# Side-chain changes in a minibinder against a Rieske protein

The target is a Rieske (2Fe-2S) protein from Gammaproteobacteria.

Target sequence: MWCDVLAIEELPQGHQRCRNVNGRKLLLLHTEKGLYALENRCPHADFPLYGGRVEANAIRCPSHGARFNLDDGEPLQSSHIGPAKTYPVMRRDGRVLVQIDEDTSGSTEW

Starting binder sequence: SEAERLRKEIKRIAKKYFPEDVQMLVEWIIFIAKQFEKEGEKLLKYALKKLKKYKKALKKAKKKGKSSAEVFKILQKLKKELADAADDILINQ

Folding the sequences together gives this model.
């Protein structure tokens, strides 16, 4: 299901925004390569990803600095950490839309 | 300033009484608070209040000989409350 999350004007290039959608805490990124959406939690320690440094095509978790690829969430440094959860994103009619899986329980606990 | 005073006190309490993961979350809270004016100061006051509350809870739990699992639950509650308060600010940005 494609969910309308925010206006593109709320997410200037180089900026990050957080939104709660269907019980999921989303982190939205606008990089020079495009738009990305992740769950706003690092899988390593359940630490929020917001404010993590974006370098090339990865985000660095603010806690211990684990890096995750923005396209698929795969960790760049260790196979012991599960991937960051990513969501498909598109831009339509000045809105940012995120594809969210069929709801079972969501990720409201961390 | 009041915000500067709050940031210093919050860091001092976190460093003295709480483990590394709480200390890192406190630094993140401070980072978030600096991006806002009035709402940031409210976040710092809330964080200070919660750190003082859970410092007392940890002291009481250790005095009673509570298990590592029980202490972990107290710390998880603190971390959740801090992150949720920051999230409430961030979603309105």
């Amino acid at each position: 299901m494609w969910c309308d999350v925010l206006a593109i004007e709320e997410l200037p290039q180089g900026h990050q925004r957080c939104r709660n959608v269907n019980g999921r805490k989303l982190l939205l990124l606008h990089t020079e390569k495009g738009l990305y959406a992740l769950e706003n939690r690092c899988p390593h320690a359940d630490f929020p990803l917001y404010g993590g440094r974006v370098e090339a095509n990865a985000i660095r978790c603010p806690s211990h600095g684990a890096r995750f690829n923005l396209d698929d969430g795969e960790p760049l440094q260790s196979s012991h950490i599960g991937p960051a959860k990513t969501y498909p994103v598109m831009r339509r009619d000045g809105r940012v839309l995120v594809q969210i899986d069929e709801d079972t329980s969501g990720s409201t606990e961390w | 300033s009041e915000a500067e005073r709050l940031r210093k006190e919050i860091k001092r309490i976190a460093k003295k009484y709480f483990p590394e993961d709480v200390q890192m979350l406190v630094e993140w809270i401070i980072f978030i608070a600096k991006q806002f004016e009035k709402e940031g100061e409210k976040l710092l006051k809330y964080a200070l209040k919660k750190l003082k509350k859970y410092k007392k809870a940890l002291k009481k739990a250790k005095k009673k000989g509570k298990s590592s699992a029980e202490v972990f639950k107290i710390l998880q509650k603190l971390k959740k409350e801090l992150a949720d308060a920051a999230d409430d600010i961030l979603i309105n940005q």

Every structure and every effect on binding described here comes from computation, not from experiment.

## The end of the fourth helix

The first variant of the binder has valine in place of Leu90, leucine in place of Ile91 and asparagine in place of Gln93, and the modelled interface deteriorates sharply. In the starting design, which serves as the baseline, Leu90 rests against the target's Cys18 and Tyr50. Ile91 meets target Cys18 and Arg19, forming a backbone hydrogen bond to the latter, while Gln93 lies along target Arg17 and hydrogen-bonds to Tyr50. The variant cannot be placed reliably on the target. These chemically conservative changes may together spoil a close fit, but their separate effects are unknown.

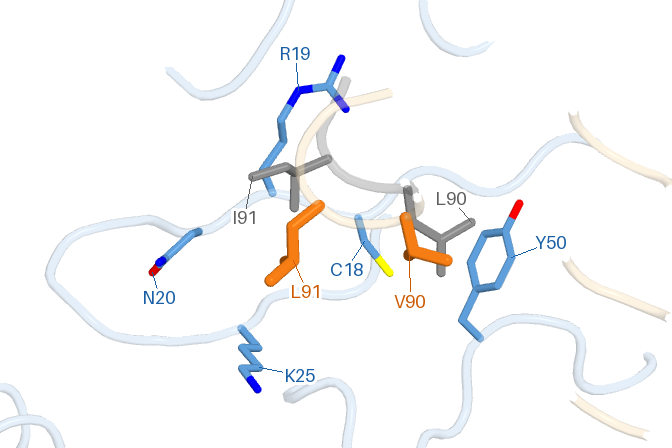
Leucine in place of Ile91 and valine in place of Leu90 near target Cys18, Arg19 and Tyr50, with old side chains gray, new ones orange and target residues blue. Throughout, dashed lines are the polar contacts of just the one model drawn; the discussion ignores those that don't recur across predictions.

Valine in place of the binder's Ile89 is predicted to be harmful. Neither residue makes lasting contact with the target, yet binder Gln93 loses its hold on target Arg17 and Tyr50. The effect appears to be indirect, perhaps because the smaller side chain gives less support to the end of the helix.

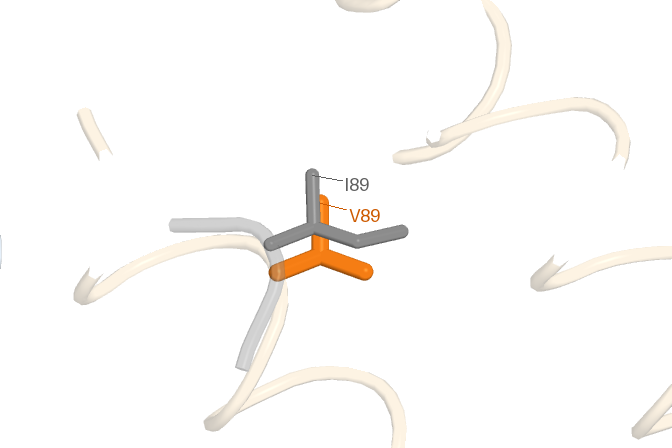
Valine in place of Ile89, with no target residue near enough to be drawn.

With methionine in place of Ala83, leucine in place of Ile91 and valine in place of Gln93, the modelled interface deteriorates greatly. Binder Ala83 sits against target Trp110, whereas the longer methionine meets target Pro48. Leu91 still touches the target's Cys18 and Arg19 and adds Asn20, but lacks the backbone hydrogen bond. Val93, with no polar group in its side chain, only grazes target Arg17 and Arg19. The salt bridge from binder Asp84 to target Lys25 also disappears, so the added nonpolar contacts seem a poor exchange for the polar ones lost.

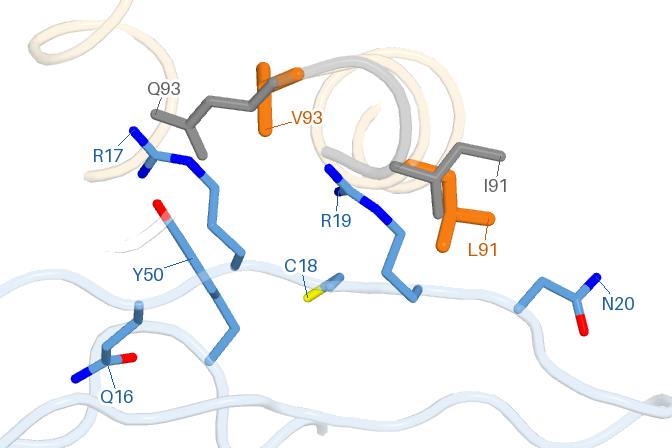
Leucine in place of Ile91 and valine in place of Gln93, beside target Arg17, Cys18, Arg19 and Tyr50.

Arginine in place of the binder's Asp87 is predicted to be very harmful. The aspartate hydrogen-bonds to target Asn20 and lies against target Lys25, while the arginine variant has no dependable binding arrangement. A plausible reason is that a bulky, positive side chain is unwelcome so close to the lysine.

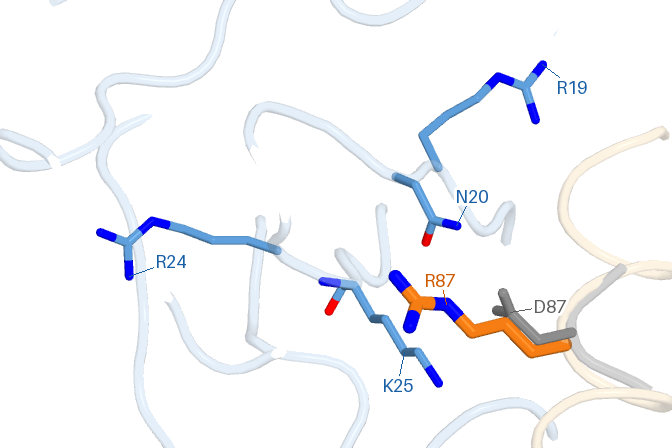
Arginine in place of Asp87, overlaid on the baseline pose near target Arg19, Asn20, Arg24 and Lys25.

## The second and fourth helices

Lysine in place of Leu25, on the binder's second helix, makes the modelled interface much poorer. The leucine covers target Phe47, whereas the lysine forms a salt bridge with target Asp46 and a hydrogen bond to its backbone. The binder settles in a different position, and its Phe31 gains contact with target Pro62. However, binder Met24 leaves target Ser63, and binder Trp28 loses both Pro62 and its hydrogen bond to the backbone of target Tyr50. An exposed salt bridge, which must compete with water, apparently cannot repay this disruption of the hydrophobic patch.

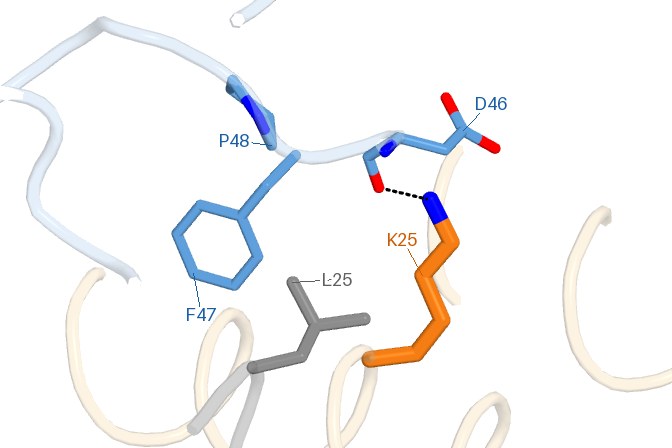
Lysine in place of Leu25, with target Asp46, Phe47 and Pro48.

A variant with tryptophan in place of Gln35, tyrosine in place of Ala83 and aspartate in place of Ile91 is also predicted to be very harmful. In the baseline, these binder residues respectively hydrogen-bond to target Tyr50, touch Trp110, and lie against Cys18 and Arg19. No trustworthy complex emerges for the variant. Crowding by the aromatic rings and the cost of burying a carboxylate are both possible causes.

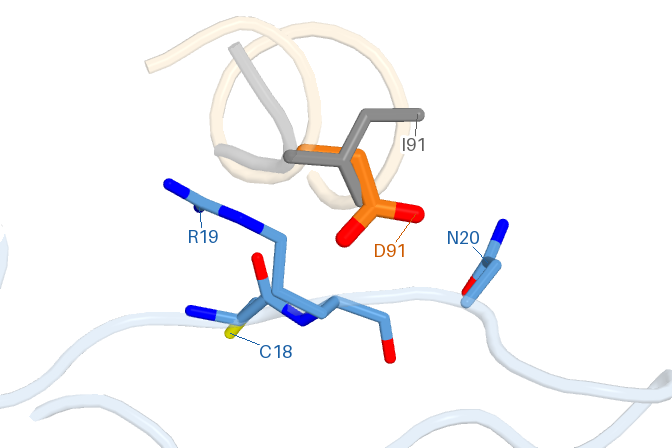
Aspartate in place of Ile91, superimposed on the baseline pose beside target Cys18, Arg19 and Asn20.

The modelled interface suffers badly with glutamate in place of Asp21, tyrosine in place of Phe31 and alanine in place of Leu90. Binder Asp21 only skims target Phe47, while Phe31 lies over target Gly51. The variant's position on the target is uncertain. Alanine would leave empty much of the space that Leu90 fills by target Cys18 and Tyr50, although the other changes may also contribute.

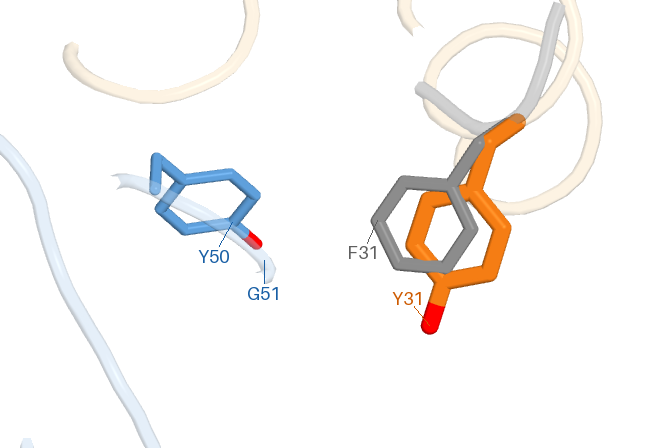
Tyrosine in place of Phe31, set on the baseline pose next to target Tyr50 and Gly51.

## Position 91 and the target strand

Alanine in place of the binder's Ile91 is predicted to be harmless, though it brings no clear gain. The small side chain touches target Arg19 and Asn20, giving up Cys18. The backbone hydrogen bond to Arg19 is lost, as is the bond from binder Gln93 to target Tyr50. Neither these bonds nor the bulk of isoleucine seems indispensable, and the baseline keeps Ile91.

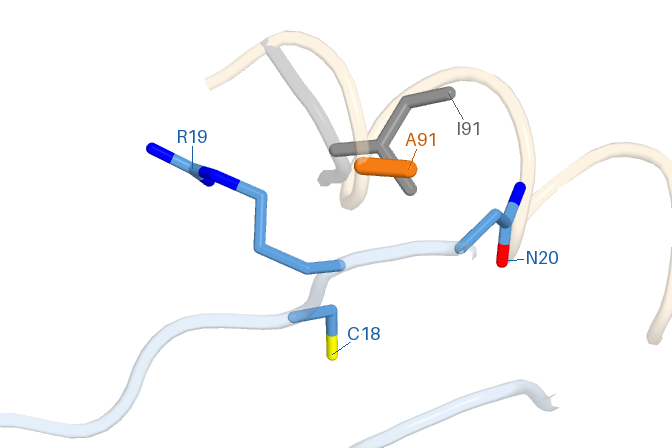
Alanine in place of Ile91, facing target Cys18, Arg19 and Asn20.

With methionine in place of Ile91, the modelled interface deteriorates. The methionine spreads over the target's Cys18, Arg19, Asn20 and Lys25, and binder Gln93 gains a hydrogen bond to target Arg17. The backbone bond to Arg19 is again absent, but alanine tolerates that loss, so the contacts do not explain the result. Touching more of the target does not guarantee a better prediction.

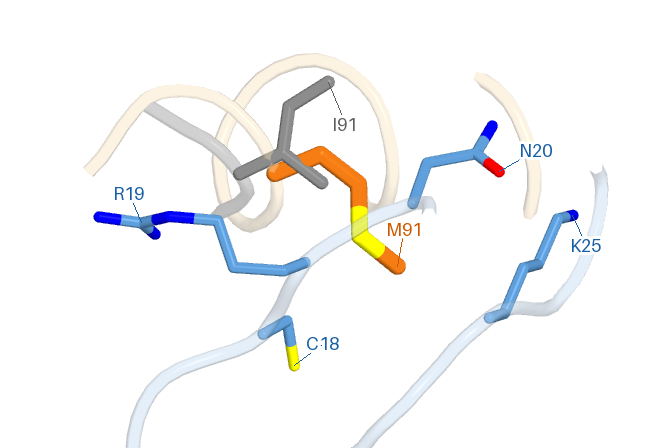
Methionine in place of Ile91, alongside target Cys18, Arg19, Asn20 and Lys25.

## Around target Phe47 and Tyr50

Tyrosine in place of Leu25, leucine in place of Trp28 and tryptophan in place of Lys80 are together predicted to be severely harmful. Binder Lys80 has no persistent partner on the target, but Trp28 spans the target's Phe47, Pro48, Tyr50 and Pro62, with Leu25 beside it on Phe47. The variant finds no convincing placement. Leucine offers neither the broad ring nor the side-chain hydrogen-bond donor of tryptophan, which makes it a likely, though unproven, contributor.

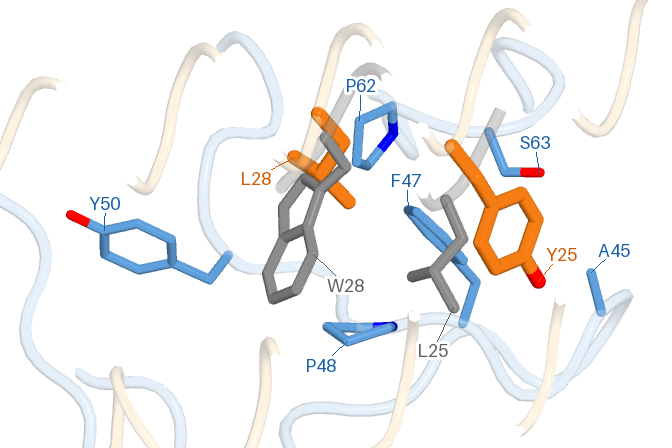
Leucine in place of Trp28 and tyrosine in place of Leu25, near target Phe47, Pro48, Tyr50 and Pro62.

Combining glutamate in place of Gln35, glutamate in place of Asp87 and asparagine in place of Leu90 causes a large deterioration of the modelled interface. The original binder residues hydrogen-bond to target Tyr50, hydrogen-bond to target Asn20, and cover target Cys18 and Tyr50, respectively. The new complex is too uncertain for its contacts to be read. One possible cause is the polar amide introduced at the hydrophobic site of Leu90.

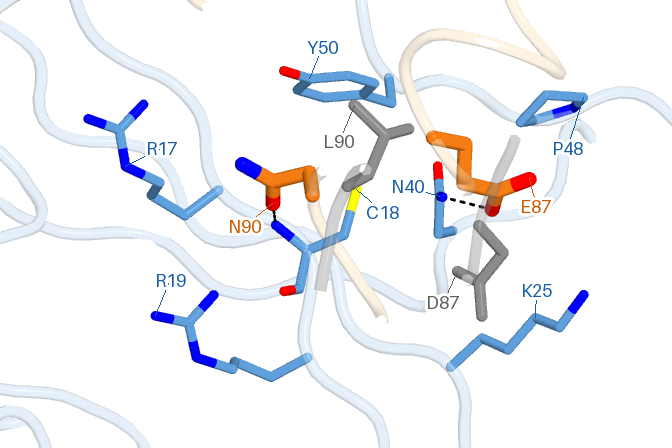
Asparagine in place of Leu90 and glutamate in place of Asp87, with target Cys18, Lys25, Asn40 and Tyr50.

Glutamine in place of the binder's Leu90, as the only change, is predicted to be very harmful. Again, no reliable complex forms in the model. Glutamine is close to leucine in size, so the site by target Cys18 and Tyr50 probably needs nonpolar character. A need for a full-sized hydrophobic residue would also fit the variants carrying valine, alanine or asparagine here.

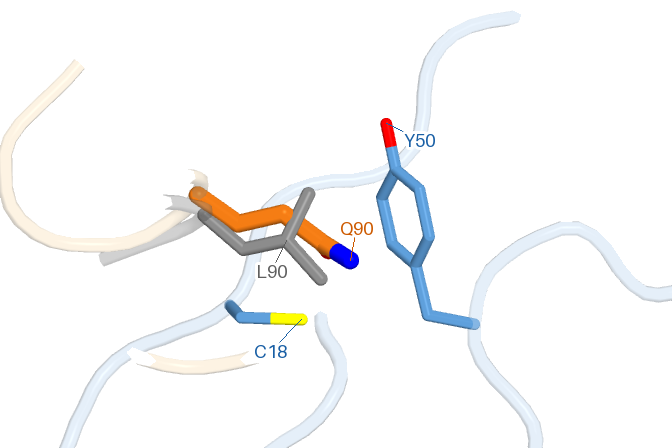
Glutamine in place of Leu90, overlaid on the baseline pose by target Cys18 and Tyr50.

The modelled interface deteriorates steeply with tryptophan in place of Ile32, methionine in place of Lys79 and isoleucine in place of Ala83. In the baseline, binder Ile32 leans on target Tyr50, Ala83 meets target Trp110, and Lys79 just brushes that same tryptophan. The variant's placement is unresolved. Larger side chains at 32 and 83 could hold the helices away from the target, but neither is tested alone.

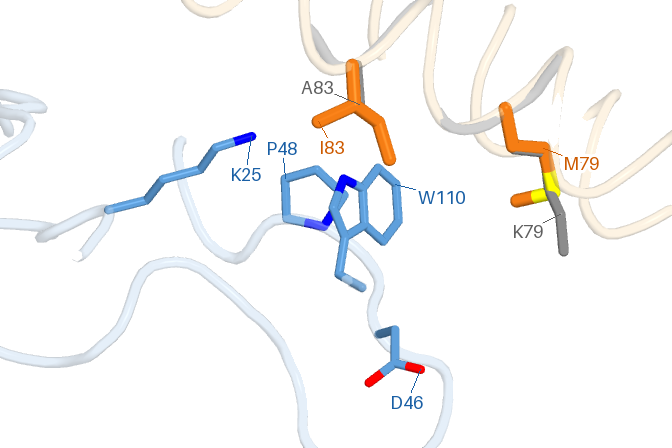
Isoleucine in place of Ala83 and methionine in place of Lys79, laid on the baseline pose near target Asp46, Pro48 and Trp110.

## Around target Pro48, Lys25 and Asp46

Phenylalanine in place of Trp28, leucine in place of Ala83 and glutamine in place of Asp87 are predicted to be highly harmful in combination. Of the tryptophan's partners, binder Phe28 retains only target Pro48, and its ring cannot donate a hydrogen bond to the Tyr50 backbone. Leu83 meets Pro48 instead of target Trp110, while Gln87 touches target Lys25 and Pro48 without bonding to Asn20. Binder Asp84 also loses its salt bridge to Lys25, and binder Ile91 leaves target Cys18. Both helices thus appear less well seated.

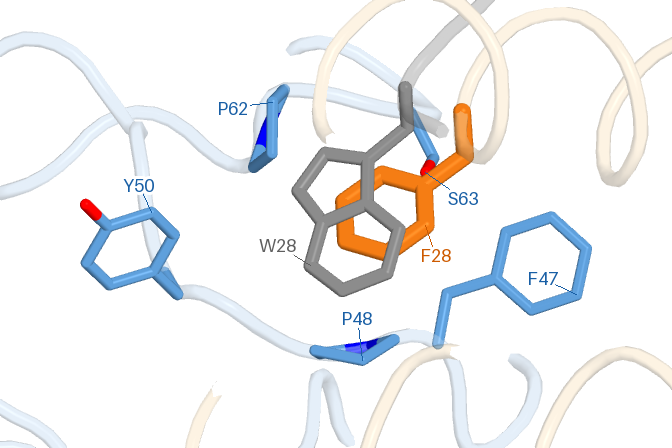
Phenylalanine in place of Trp28, with target Phe47, Pro48, Tyr50 and Pro62.

Glutamine in place of Asp87, taken alone, is predicted to be helpful, and this variant becomes the baseline. Binder Gln87 preserves the hydrogen bond to target Asn20 and the contact with Lys25, and adds a hydrogen bond to target Asn40. Its longer, neutral side chain can both donate and accept such bonds, which may outweigh the new proximity of binder Lys80 to the similarly charged Lys25. The preceding variant's decline therefore probably comes from the changes at 28 or 83, or from their interplay with this one.

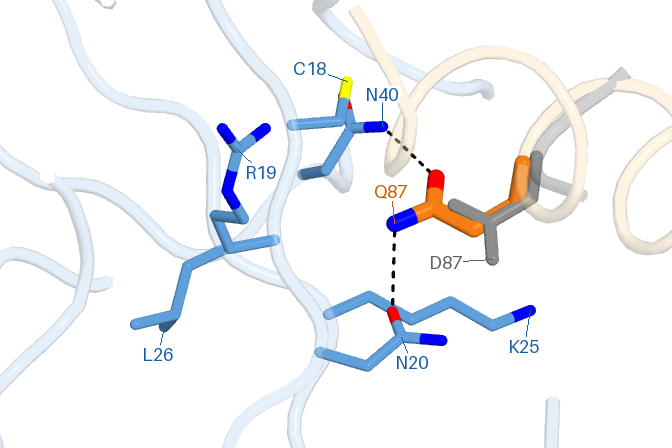
Glutamine in place of Asp87, among target Asn20, Lys25 and Asn40.

On this new baseline, the modelled interface improves with valine in place of Ile32, phenylalanine in place of Lys55 and arginine in place of Lys79, and all three are retained. Binder Val32 maintains contact with target Tyr50, and binder Gln35 now also rests against that ring, perhaps because valine leaves more room. Arg79 hydrogen-bonds to the backbone of target Asp46, where the lysine had no stable partner. Position 55, on the binder's third helix, has no consistent target contact before or after. The benefit cannot be assigned to any one change.

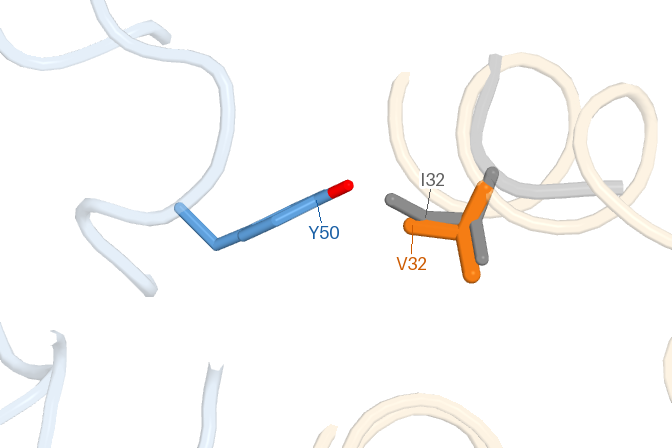
Valine in place of Ile32, next to target Tyr50.

## The interface as a whole

The best design carries Val32, Phe55, Arg79 and Gln87. Its complex is modelled with confidence, and its predicted interface is far better than that of the starting design.

Final binder sequence: SEAERLRKEIKRIAKKYFPEDVQMLVEWIIFVAKQFEKEGEKLLKYALKKLKKYFKALKKAKKKGKSSAEVFKILQKLRKELADAAQDILINQ

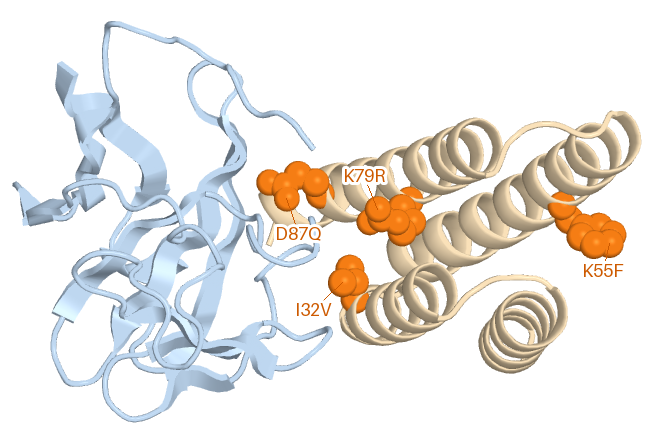
The whole final complex, with the target pale blue, the binder pale orange and the side chains that differ from the start as orange spheres.

The predictions favor a binder that covers the target's Phe47, Pro48, Tyr50 and Pro62 with hydrophobic side chains. On the second helix, this means leucine at 25 and tryptophan at 28, whose ring also hydrogen-bonds to the target backbone. Binder Met24 and Phe31 flank the patch, while a modest aliphatic residue at 32 and glutamine at 35 meet target Tyr50.

On the fourth helix, they favor leucine at 90 against target Cys18 and Tyr50, and glutamine at 87 to reach target Asn20 and Asn40. The best design also keeps Asp84 paired with target Lys25 and gains a backbone bond through Arg79, though neither is tested separately. Alanine at 83 appears the safest choice, since every variant with a larger residue there fares poorly, albeit always alongside other changes. Position 91 accepts isoleucine or alanine.

The changes that the predictions most strongly argue against individually are lysine at 25, arginine at 87 and glutamine at 90. Methionine at 91 is also disfavored, as is valine at 89, even though that position makes no lasting contact with the target.